Side-chain swaps in an antibody Fv against an Archaeoglobales putative thioesterase

The starting design is an antibody Fv whose heavy chain (HC) and light chain (LC) sit across a patch of strands and loops on a putative thioesterase from Archaeoglobales. Nothing here is measured: every structure and every effect on binding is a prediction.

Target: MRLEIEIWFGDVDAFGHVNNVKYARFLETARAKFFLEKFGKLEPTFVIRRLEMDFLVPMFLGETAVVEMWVGNIGNTSWEFLYRITDKASGREVVRARSVQVWVDLRTNTKMPIPEDVRKVLEAERRDEE

Starting design: VH: QVQLQESGPGLVKPSETLSLTCTVSGFSISFKYWHWVRQAPGKGLEWLGVIYNDVDPNYNTPFTSRLTISVDTSKNQFSLKLSSVTAADTAVYYCARLKDNALDHWGQGTLVTVSS VL: EIVLTQSPDFQSVTPKEKVTITCRASQSVMNLLHWYQQKPDQSPKLLIKHASQSVSGIPSRFSGSGSGTDFTLTINSLEAEDAATYYCQQILRGPVTFGQGTKLEIK

Numbering is sequential along each chain. Both chains meet the target loop from Ala89 to Glu93. On one side, CDR-H1 and CDR-H2 reach target strand residues Glu68, Arg84 and Thr86. On the other, CDR-L1 and CDR-L3 cover a hydrophobic patch formed by target Val57, Pro58 and Phe60. Each candidate is made from the best design so far and compared with it.

The first candidate, LC Leu32Val, ranks about the same as the starting design. Either side chain rests against target Val57 from CDR-L1, so the shorter one seems enough for this hydrophobic contact. Leucine stays.

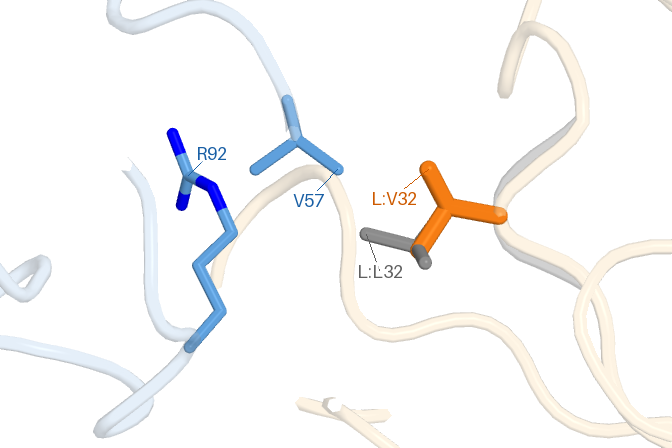
LC Leu32Val beside target Val57 and Arg92, with the old side chain gray, the new one orange and target residues blue. Dashes in these pictures mark polar contacts in a single prediction; only those that persist from model to model count as bonds in the text.

LC Leu92Asn is predicted to bind worse and is dropped. This CDR-L3 leucine lies against target Pro58 and Phe60, while its backbone hydrogen-bonds to target Arg92. The candidate cannot be placed reliably, so its contacts are unknown, but a polar amide is probably a poor partner for those nonpolar rings.

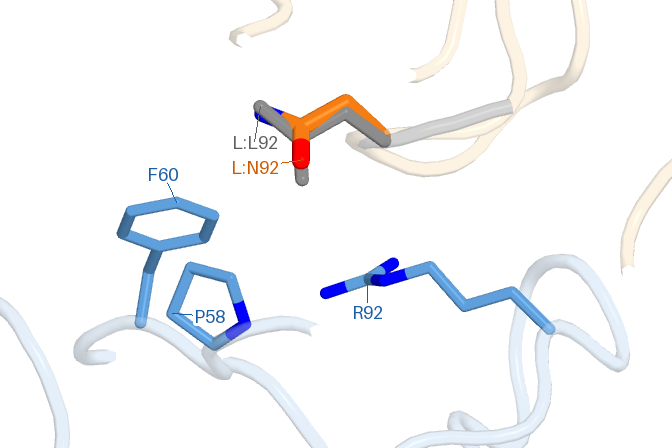
LC Leu92Asn with target Pro58, Phe60 and Arg92.

HC Phe31Leu, in CDR-H1, leaves the ranking essentially unchanged. Leucine keeps the contact with target Arg127, though the hydrogen bond from its backbone to target Arg84 is gone. Neither the ring nor that bond appears decisive, and phenylalanine is retained.

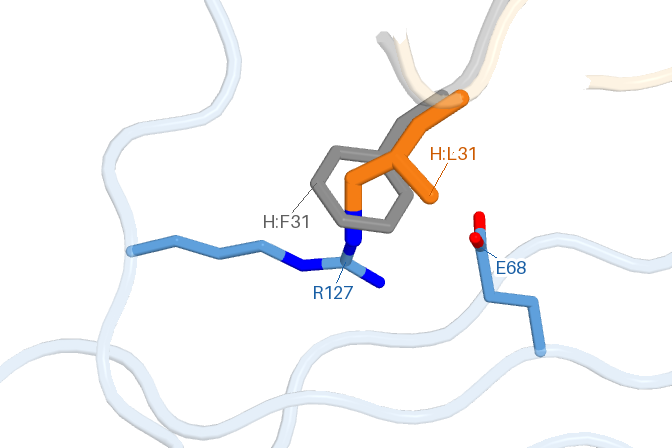
HC Phe31Leu near target Glu68 and Arg127.

HC Asn101Pro is expected to hurt badly and is not kept. In CDR-H3, the asparagine fits against target Arg92 and Glu93 and hydrogen-bonds to the backbone of the latter. No dependable pose emerges with proline. It cannot make a side-chain hydrogen bond and it constrains the loop's backbone, either of which could account for the loss.

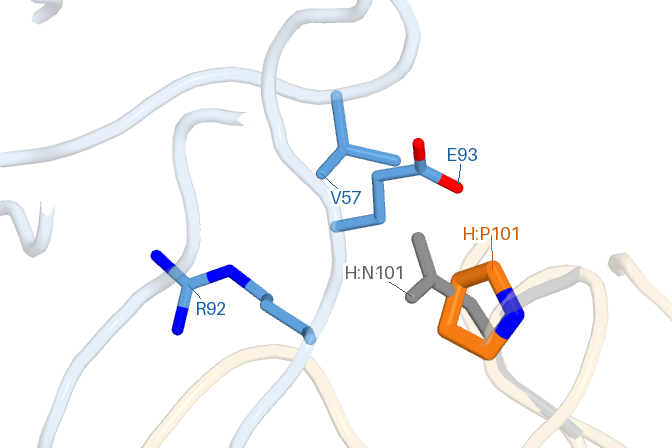
HC Asn101Pro laid onto the earlier design's pose, with target Val57, Arg92 and Glu93.

With LC Ile91Trp, the design ranks far worse. The CDR-L3 isoleucine touches target Ser90 and Arg92, whereas the position of the tryptophan candidate is uncertain. A large indole may simply not fit so close to the target loop, and isoleucine stays.

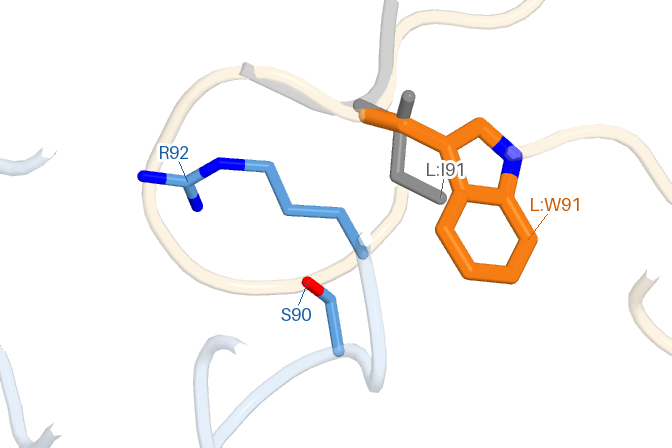
LC Ile91Trp beside target Ser90 and Arg92.

HC Asn58Ser is predicted to bind far better. The CDR-H2 asparagine only leans on target Ala89; serine keeps that contact and adds a hydrogen bond to the backbone of target Lys88. Its shorter side chain plausibly puts a hydroxyl at a distance that suits the main chain. Elsewhere, HC Asp56 no longer sits close to the like-charged target Glu4, which may also help, and LC Ile91 loses touch with target Arg92. This candidate becomes the best design so far.

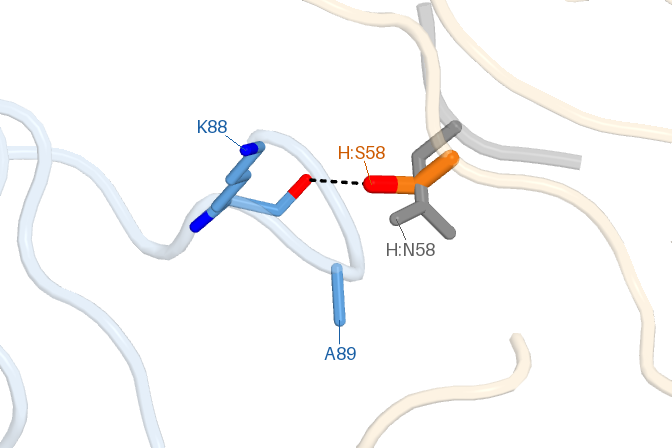
HC Asn58Ser with target Lys88 and Ala89.

On that new background, HC Asp56Glu is expected to make little difference. Both acids only graze target Lys88 from CDR-H2, so the extra length yields no salt bridge. Aspartate remains.

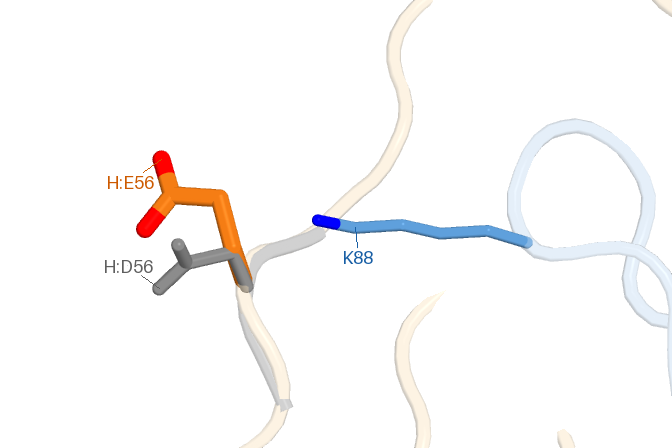
HC Asp56Glu near target Lys88.

HC Tyr33His ranks roughly level with the best design so far and is not adopted. Histidine preserves this CDR-H1 position's contacts with target Thr86 and Gly91 but lacks the hydrogen bond to the threonine. Meanwhile LC Ile91 regains target Arg92, HC Phe31 loses a contact with target Glu68, and HC Lys32 is no longer near the like-charged target Arg84. Either the ring matters more than its hydroxyl, or these changes offset one another.

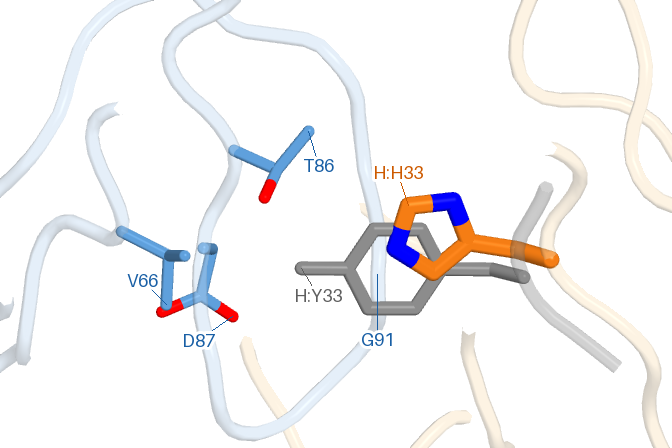
HC Tyr33His among target Val66, Thr86, Asp87 and Gly91.

Predicted binding is much the same with HC Asp54Asn. The CDR-H2 aspartate forms a salt bridge with target Arg2, while the neutral amide finds no lasting partner on the target. The bridge apparently adds little, as is common when water competes for the charges. Aspartate is left in place.

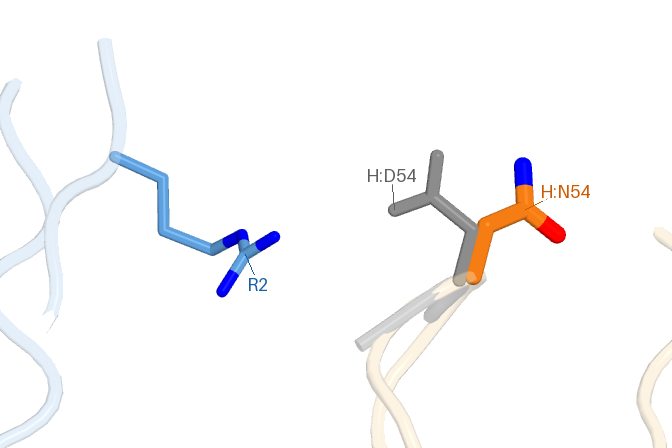
HC Asp54Asn beside target Arg2.

HC Ser58Leu ranks far worse, so serine carries forward. Leucine has no hydroxyl to offer the backbone of target Lys88, and its bulk may crowd target Ala89. That would fit the advantage of serine over the larger asparagine, although the leucine complex is too uncertain to show it.

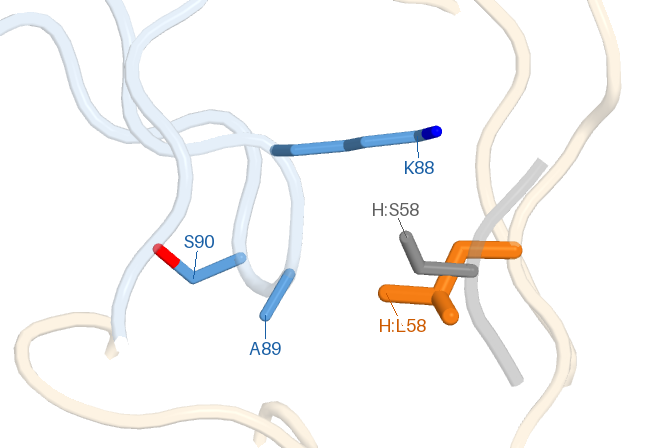
HC Ser58Leu with target Lys88, Ala89 and Ser90.

The swap HC His35Thr, in CDR-H1, is expected to hurt and is set aside. Histidine only brushes target Ser90 and threonine makes no consistent target contact, which explains little by itself. The cost may be indirect. HC Asp100 comes close to the like-charged target Glu93, and HC Phe31 loses its contact with target Glu68 and its backbone bond to target Arg84. LC Ile91 regains target Arg92 and HC Lys32 moves clear of target Arg84, evidently without making up the difference. Histidine may help position the surrounding loops.

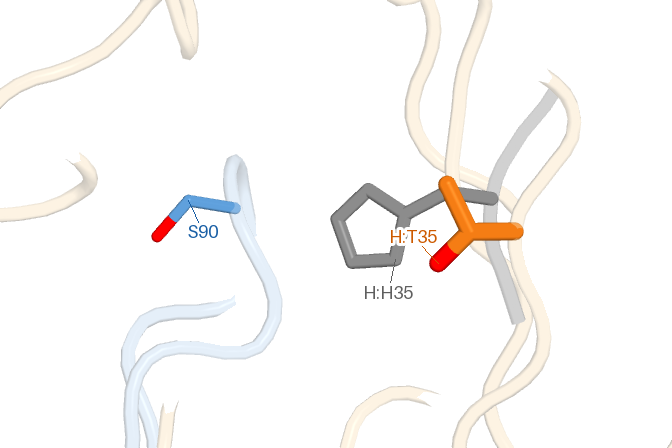
HC His35Thr near target Ser90.

HC Asn101Lys is predicted to bind far worse and is discarded. A positive charge might seem to suit target Glu93, but asparagine bonds to that residue's backbone, and the positive target Arg92 lies next door. The model gives no trustworthy placement; lysine is probably too long to reproduce the close polar fit.

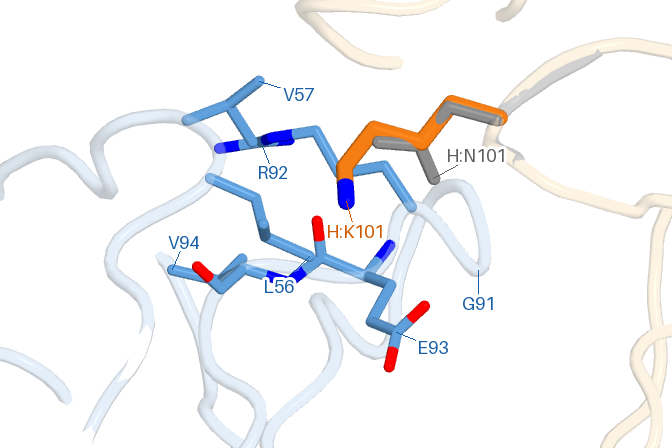
HC Asn101Lys laid onto the earlier design's pose, with target Val57, Gly91, Arg92 and Glu93.

LC Gly94Ser, in CDR-L3, ranks better and becomes the best design so far. Glycine hardly reaches target Ala89 and Ser90, whereas serine settles against the alanine. Elsewhere, HC His35 gains a hydrogen bond to the backbone of target Ser90 and LC Arg93 gains a salt bridge with target Glu63, while LC Val96 loses contact with target Ser90. The small side chain may fill a gap and steady the loop, subtly reseating both chains.

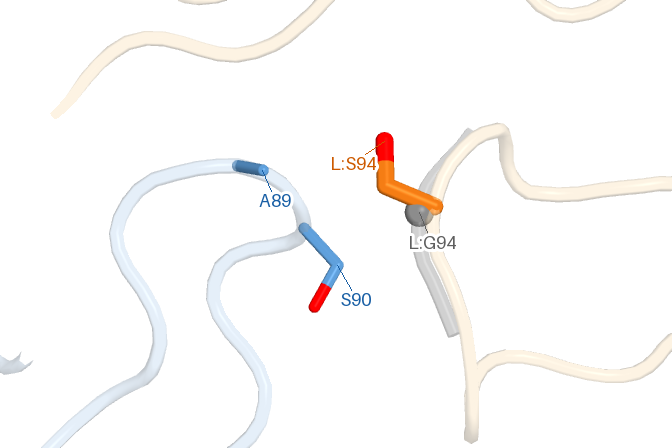
LC Gly94Ser beside target Ala89 and Ser90.

HC Asn101Arg is expected to hurt severely, so asparagine stays. The swap replaces the amide that touches target Arg92 and bonds to the backbone of target Glu93, and the resulting complex cannot be modelled with confidence. Length and charge may contribute, as with lysine, but losing asparagine's particular fit is the likelier common cause, since it also covers proline.

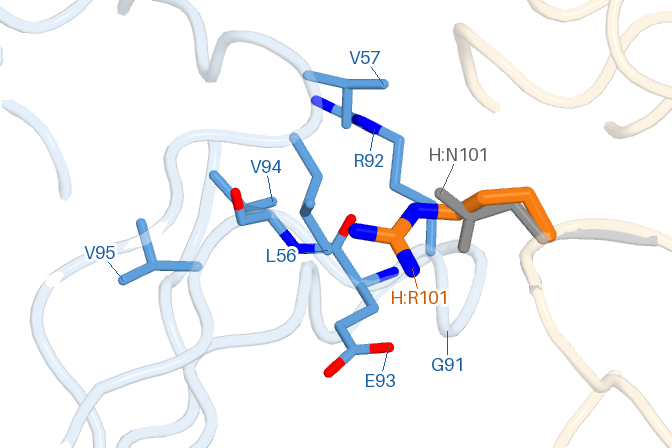
HC Asn101Arg laid onto the earlier design's pose, with target Val57, Gly91, Arg92 and Glu93.

The best design overall is HC Asn58Ser/LC Gly94Ser. It is predicted to bind far better than the starting design, with moderate confidence in the modelled interface.

Final design: VH: QVQLQESGPGLVKPSETLSLTCTVSGFSISFKYWHWVRQAPGKGLEWLGVIYNDVDPSYNTPFTSRLTISVDTSKNQFSLKLSSVTAADTAVYYCARLKDNALDHWGQGTLVTVSS VL: EIVLTQSPDFQSVTPKEKVTITCRASQSVMNLLHWYQQKPDQSPKLLIKHASQSVSGIPSRFSGSGSGTDFTLTINSLEAEDAATYYCQQILRSPVTFGQGTKLEIK

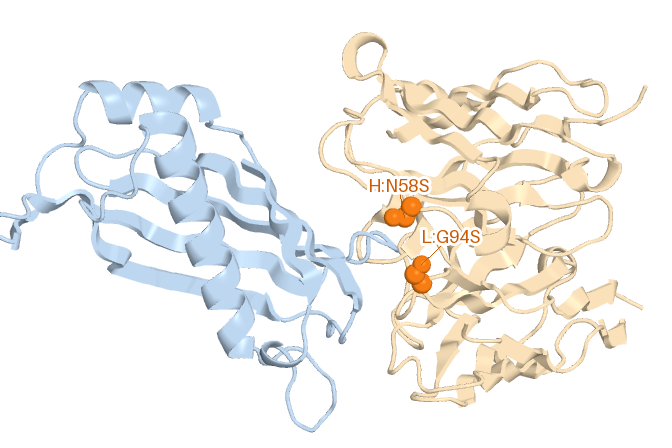
The whole final complex, with the target pale blue, the binder pale orange and the side chains from HC Asn58Ser/LC Gly94Ser as orange spheres.

Against this target, the predictions favor compact side chains fitted closely around its Lys88 to Glu93 loop, especially polar ones that reach the backbone. That means serine at HC 58 for target Lys88, histidine at HC 35 for target Ser90 and asparagine at HC 101 for target Glu93, with serine at LC 94 against target Ala89. They also favor a hydrophobic residue such as leucine at LC 92, over target Pro58 and Phe60. HC 31, 33, 54 and 56 and LC 32 each tolerate the similar residue tried, without gain. The predictions argue against added bulk at HC 58 or LC 91, a polar amide at LC 92, threonine at HC 35, and proline or a long basic side chain at HC 101.